# Editing a minibinder against a tetratricopeptide repeat protein

The target is a tetratricopeptide repeat protein from Streptosporangiales.

Target sequence: LSLSNLGVTYSELGRPDQALPVTEEALQIYRELAEAYPDRYRLDLALSLSELGNRYSELGRPGEARQVRDEAQSLLLTSASPSE

Starting binder: SRERREIRELFATARRYYREYERAARELRRDDDAVIRALASQYFNRMEFLYDFISNLFREGRSSSSSTLRELRRELERLSRKFDELERERRRRR

Predicted complex (target, then binder):
């Protein structure tokens, strides 16, 4: 729940290498929640992917940043889920 | 259509909030309190993502489900309230 805050805090303190694993852990939780309850957690999942993209950019990994940001965007479009 | 009107209104709201809170976030990110700095960054990062996504819906003619559009609006409004609370708390502490 507060893992996204911890990741952003590490980033604000100039510790992006410590921010990345915490951000990945938060993302994994939201992936599992969105698999069970997609309408409820789809936006949270997209926001978590956006934060992971921010962490990759800070670490000089722009290709990976772009990839997760594109995934975040696609989750929210009408063709992102077969159940919609 | 109703969907296109809703997206247009959502884009107008997102653009207004992004511009309004960009300045607020810049000031809050310089606060002495690390918790305030982190919250300001989190809230603005989310605002920026929402603005970017909604801008793409509007300008690219893309669509989202009605439930997703409602969630986007709720989140924009939630972030606006959170920024206002944070700015008020900063001012009380100074």

All structures and outcomes described here are computed predictions that have not been checked by experiment.

## Round 1: F49W/S65N

Q: What does F49W/S65N do to the starting binder?

A: It is predicted to weaken binding greatly. In helix 2, F49 nestles among target A46, L47, S50, A72 and L76. Tryptophan trades A46 for target Q73, suggesting that the larger ring fits differently. Loop position 65 stays peripheral. The starting binder remains the working design.

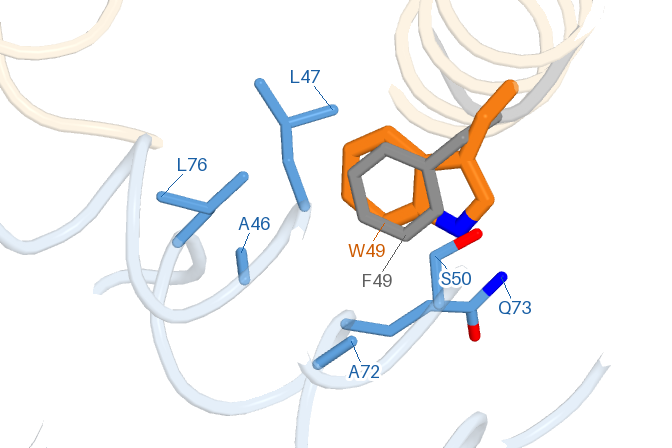
F49W beside target A46, L47, S50, A72, Q73 and L76, with the old side chain gray, the new one orange and target residues blue. Only one of the repeated predictions is pictured each time, with dashes for its possible hydrogen bonds; the discussion ignores those that don't recur across predictions.

## Round 2: S41Q/E75L

Q: How does S41Q/E75L fare?

A: Predicted binding is far weaker, with no reliable placement of the binder. Originally, S41 in helix 2 hydrogen-bonds to target E12, and E75 in helix 3 rests against target L43 and L47. Either edit could be responsible.

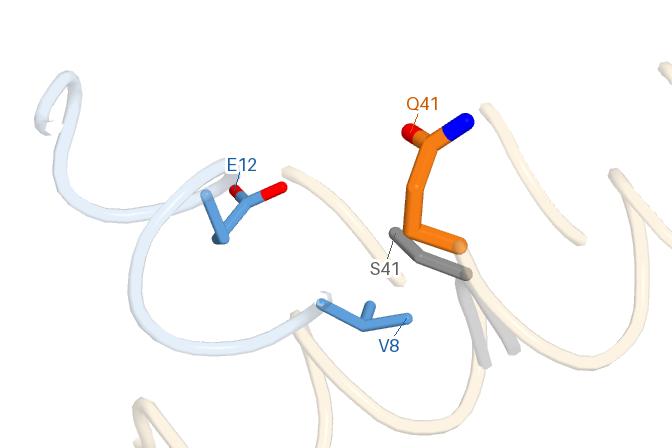
S41Q with target V8 and E12.

## Round 3: R29K/Q42L

Q: What follows from R29K/Q42L?

A: Predicted binding is essentially unchanged, and neither edit is kept. Position 29 in helix 1 makes no lasting contact either way. In helix 2, L42 still meets target V8 but cannot form glutamine's hydrogen bond to target N5. A new bond from binder N56 to target Q73 may compensate.

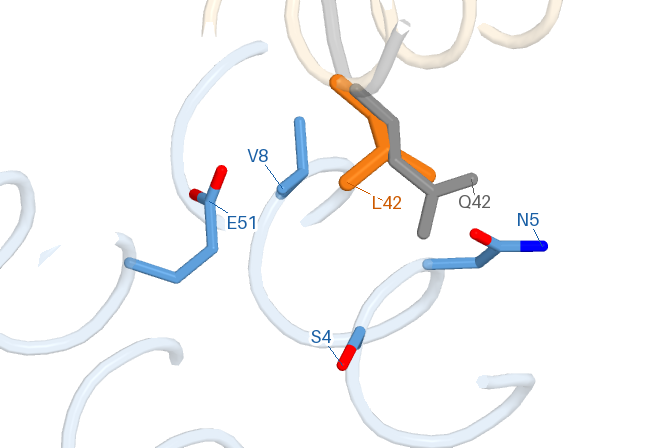
Q42L with target S4, N5, V8 and E51.

## Round 4: L39M/F53Y

Q: What happens with L39M/F53Y, both in helix 2?

A: The pair is predicted to weaken binding. M39 loses leucine's faint touch on target N5. Y53 retains the ring's contacts with target Q73, L76 and L77 and hydrogen-bonds to the backbone of those leucines, while binder N56 bonds to Q73. These added contacts leave the decline unexplained.

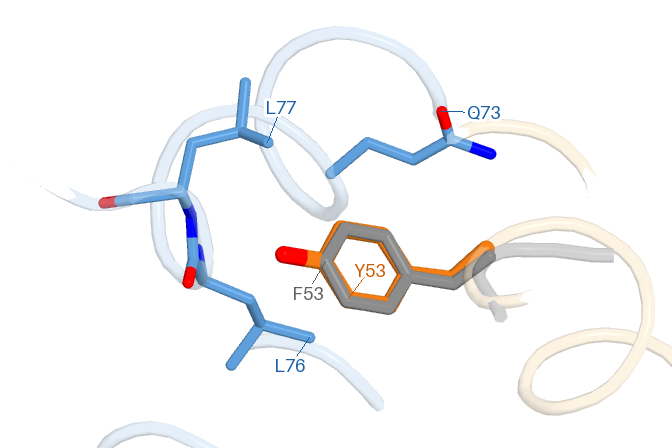
F53Y with target Q73, L76 and L77.

## Round 5: D52N/F53Y

Q: And if the tyrosine comes as part of D52N/F53Y?

A: Binding is predicted to weaken sharply, and no dependable bound arrangement emerges. The edits alter both D52's hydrogen-bonding group, which meets target Q73, and the neighboring ring. Both tyrosine variants fare poorly, hinting that a hydroxyl is costly beside the target's leucines, though F53Y is never tested alone.

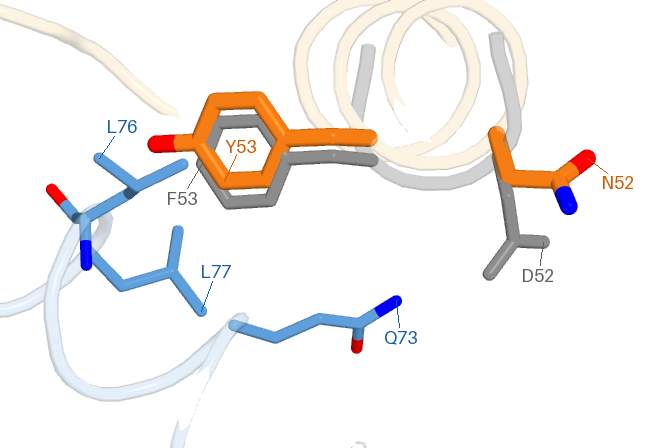
D52N/F53Y with target Q73, L76 and L77.

## Round 6: A38R/E71Y

Q: What is the effect of A38R/E71Y?

A: A large loss of binding is predicted, leaving the binder's position uncertain. Small A38 in helix 2 sits against target T9, where arginine may lack room. E71 in helix 3 only grazes target L43, but a tyrosine there could also contribute.

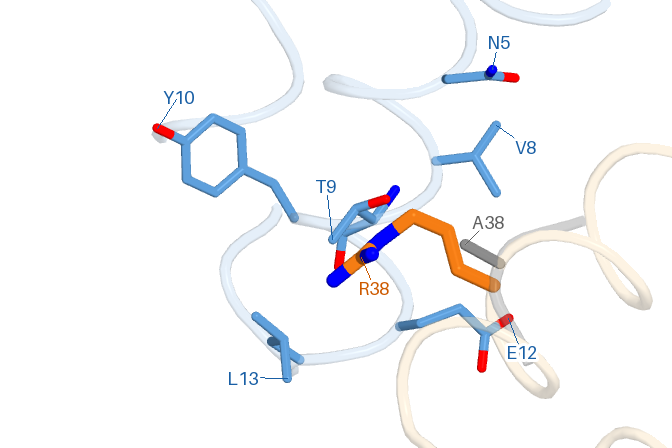
A38R, overlaid on the earlier design's pose, with target N5, V8, T9, Y10, E12 and L13.

## Round 7: L39N/S63N

Q: How does L39N/S63N compare with the working design?

A: It is predicted to strengthen binding. Where leucine only brushes target N5, the amide of N39 forms a hydrogen bond, plausibly a better match for that polar neighbor. In the loop, N63 preserves the backbone-to-backbone bond with target T78 and adds contact with target P82. Either edit may help, and both enter the working design.

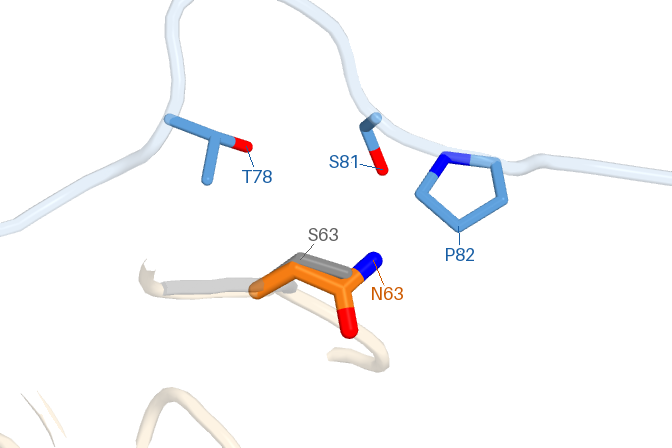
S63N with target T78, S81 and P82.

## Round 8: S64A/T68V

Q: What comes of S64A/T68V?

A: Predicted binding weakens. Removing the hydroxyl of loop residue S64 removes its hydrogen bond to the backbone of target L76. In helix 3, V68 still meets L76 and also reaches target R42. Elsewhere, binder N45 loses its hydrogen bond to target E51, so the cost cannot be assigned to one change.

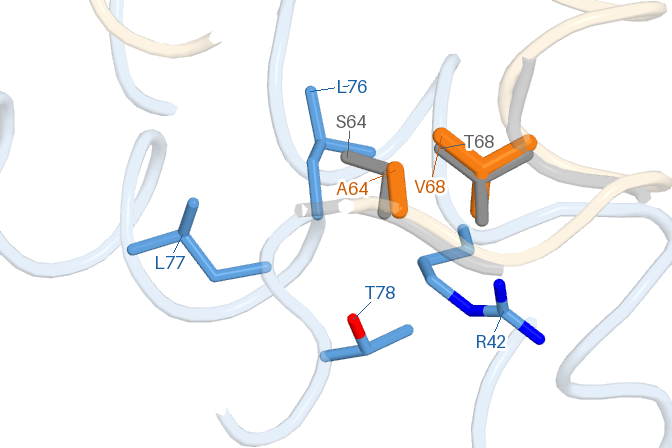
S64A/T68V with target R42, L76, L77 and T78.

## Round 9: Q42S/T68W

Q: How does the binder respond to Q42S/T68W?

A: Its predicted binding weakens greatly. The shorter S42 keeps target V8 but loses the bond to target N5, while W68 extends beyond target L76 to L43 and A80. Binder F49 gains contact with target Q73, yet binder N39, N45 and N63 lose their bonds to target N5, E51 and T78, respectively. Such scattered losses suggest a shifted interface, perhaps to accommodate tryptophan.

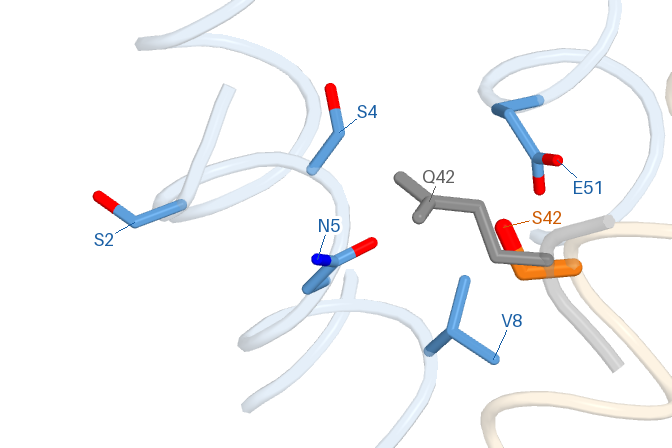
Q42S with target S2, S4, N5, V8 and E51.

## Round 10: N39L/E75K

Q: What does N39L/E75K change?

A: It is predicted to weaken binding substantially. Restoring leucine at 39 removes the hydrogen bond to target N5, and binder N45 loses its bond to target E51. K75 stays against target L43 and L47 and forms a salt bridge with target D44, which is apparently not enough to compensate.

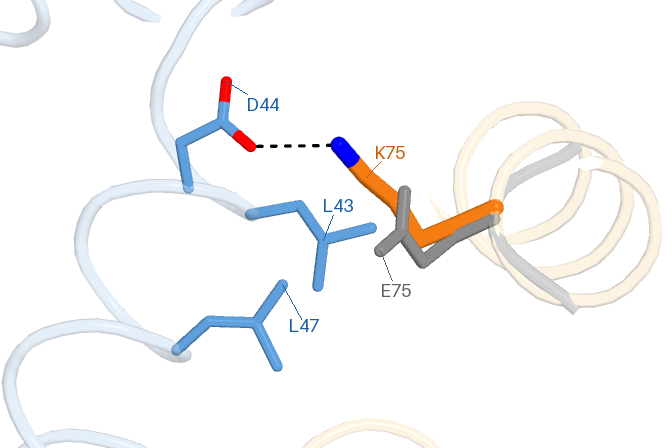
E75K with target L43, D44 and L47.

## Round 11: L50P/S64R

Q: Where does L50P/S64R lead?

A: To far weaker predicted binding, without a trustworthy model of the complex. L50 hardly reaches target L43, but proline there probably disrupts helix 2 between binder F49 and F53. Bulky arginine also replaces the serine that bonds to target L76's backbone.

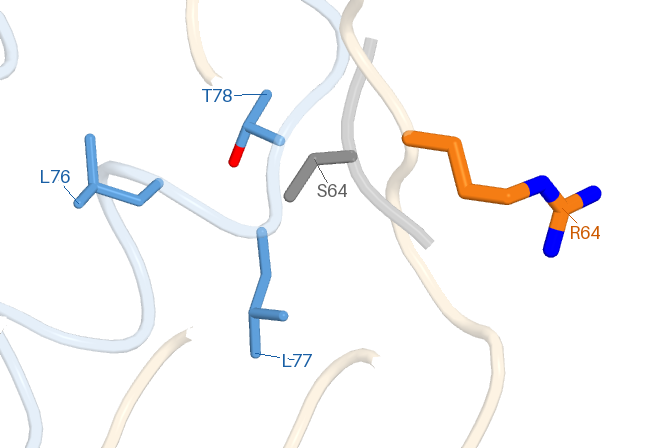
S64R with target L76, L77 and T78.

## Round 12: S41T/L72I

Q: What about S41T/L72I?

A: Predicted binding holds about level, so the working design stands. T41 keeps a hydroxyl bonded to target E12 and adds contact with target V8. Position 72 in helix 3 stays marginal, skimming target L43 but no longer L76. Binder F49 and L50 gain contact with target Q73 and L47, respectively, without evident benefit.

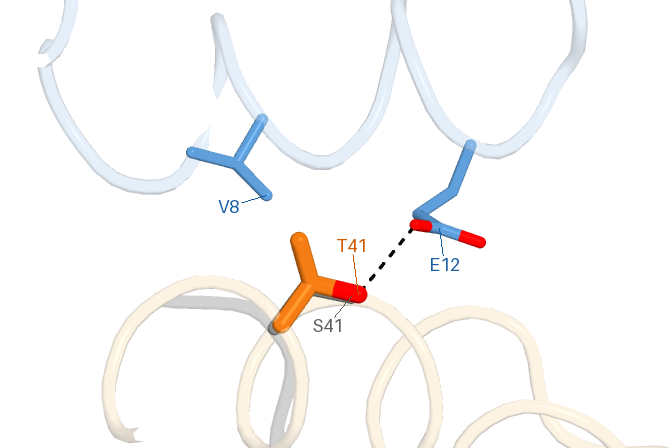
S41T with target V8 and E12.

## Round 13: D52N/F53L

Q: How does D52N/F53L turn out?

A: These edits are predicted to weaken binding. N52 loses aspartate's hydrogen bond to target Q73. L53 still contacts target Q73, L76 and L77, and binder L57 settles against L77. Leucine may cover this patch less well than phenylalanine's broad ring, although its effect is not isolated.

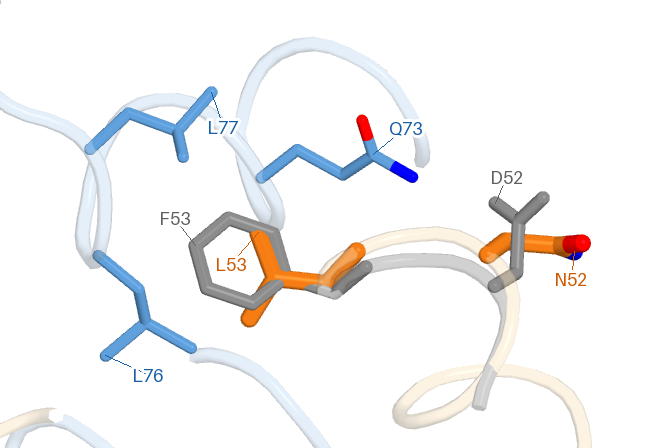
D52N/F53L with target Q73, L76 and L77.

## Round 14: D52R/L57V

Q: What results from D52R/L57V?

A: Little changes in predicted binding, and the pair is set aside. R52 gives up the bond to target Q73, position 57 in helix 2 still only grazes target L77, and binder E71 gains contact with target L43. The D52 bond thus seems dispensable, pointing toward position 53 as the likelier problem in rounds 5 and 13.

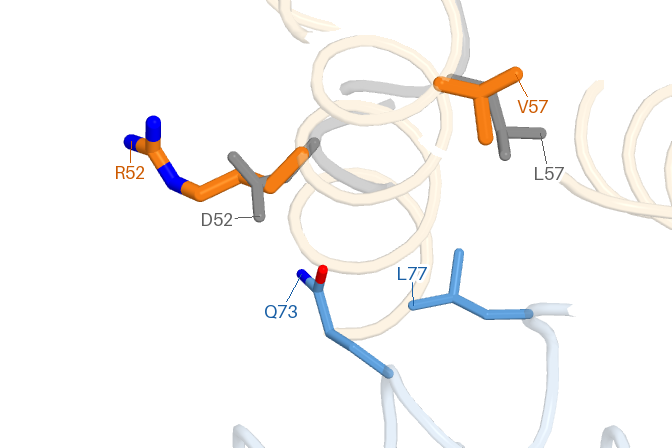
D52R/L57V with target Q73 and L77.

## Round 15: A34I/S64A

Q: What happens with A34I/S64A?

A: Binding is predicted to strengthen. In helix 2, A34 scarcely reaches target L13, whereas the larger, hydrophobic isoleucine lies against target T9, E12 and L13. A64 again loses the bond to target L76, but binder N63 gains another backbone hydrogen bond to target T78. Since S64A also appears in round 8's weaker variant, I34 is the likelier source of the gain. Both edits join the working design.

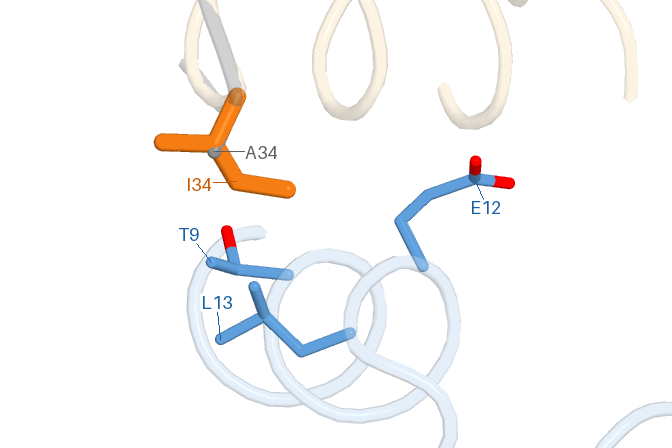
A34I with target T9, E12 and L13.

## Round 16: R37G/R62Q

Q: How does R37G/R62Q affect the design?

A: It is predicted to weaken binding. R37 only brushes target E12 and L13, and glycine retains just the touch on E12, but its flexibility may loosen helix 2. In the loop, Q62 keeps arginine's contact with target L77. Binder I34 loses contact with E12 and binder N63 loses its extra bond to target T78, though binder T68 gains one to target R42. Neither edit is kept.

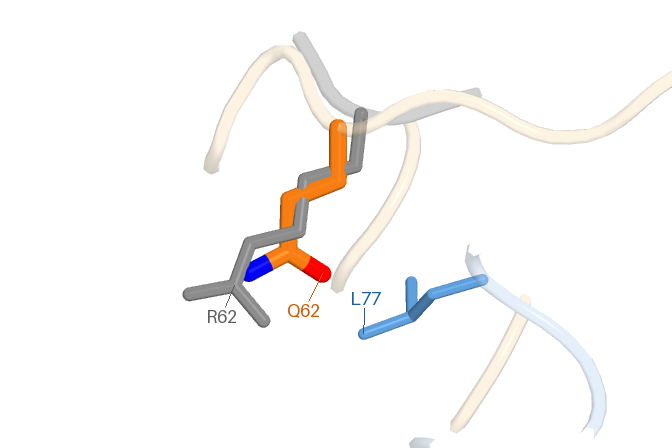
R62Q with target L77.

## The design with A34I/L39N/S63N/S64A

The best design comes from round 15 and is predicted to bind far more strongly than the starting binder.

Final sequence: SRERREIRELFATARRYYREYERAARELRRDDDIVIRANASQYFNRMEFLYDFISNLFREGRNASSSTLRELRRELERLSRKFDELERERRRRR

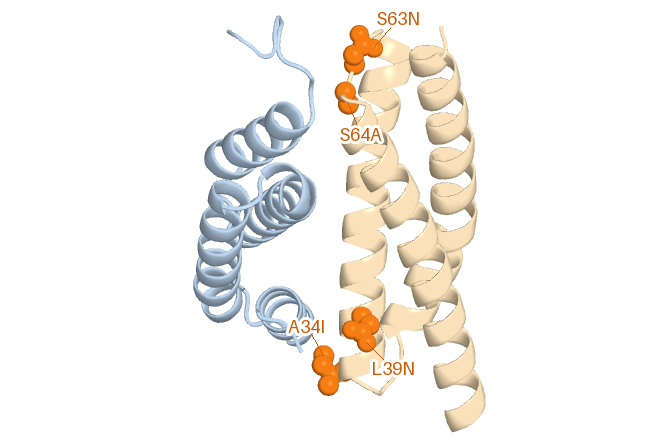
The final complex, with the target pale blue, the binder pale orange and side chains that differ from the start as orange spheres.

## What this target wants from a binder

The predictions favor an interface carried mainly by binder helix 2. Phenylalanines at 49 and 53 cover the leucine-rich surface around target L47, L76 and L77, while hydrophobic I34 and small A38 sit by target T9. Polar side chains supply hydrogen bonds: N39 and Q42 to target N5, serine or threonine at 41 to target E12, N45 to target E51, and N56 and the more replaceable D52 to target Q73.

Outside that helix, binder R29 forms a salt bridge with target E12, R62 rests on target L77, and the backbone of N63 pairs with target T78. Binder T68 and E75 lean on target L76 and L43, respectively.

Because the edits come in pairs, the cautions are inferences. The predictions disfavor extra bulk at binder positions 38, 49 and 68, replacing F53 or E75, and proline or glycine within helix 2. An added hydrogen bond or salt bridge does not by itself ensure stronger predicted binding.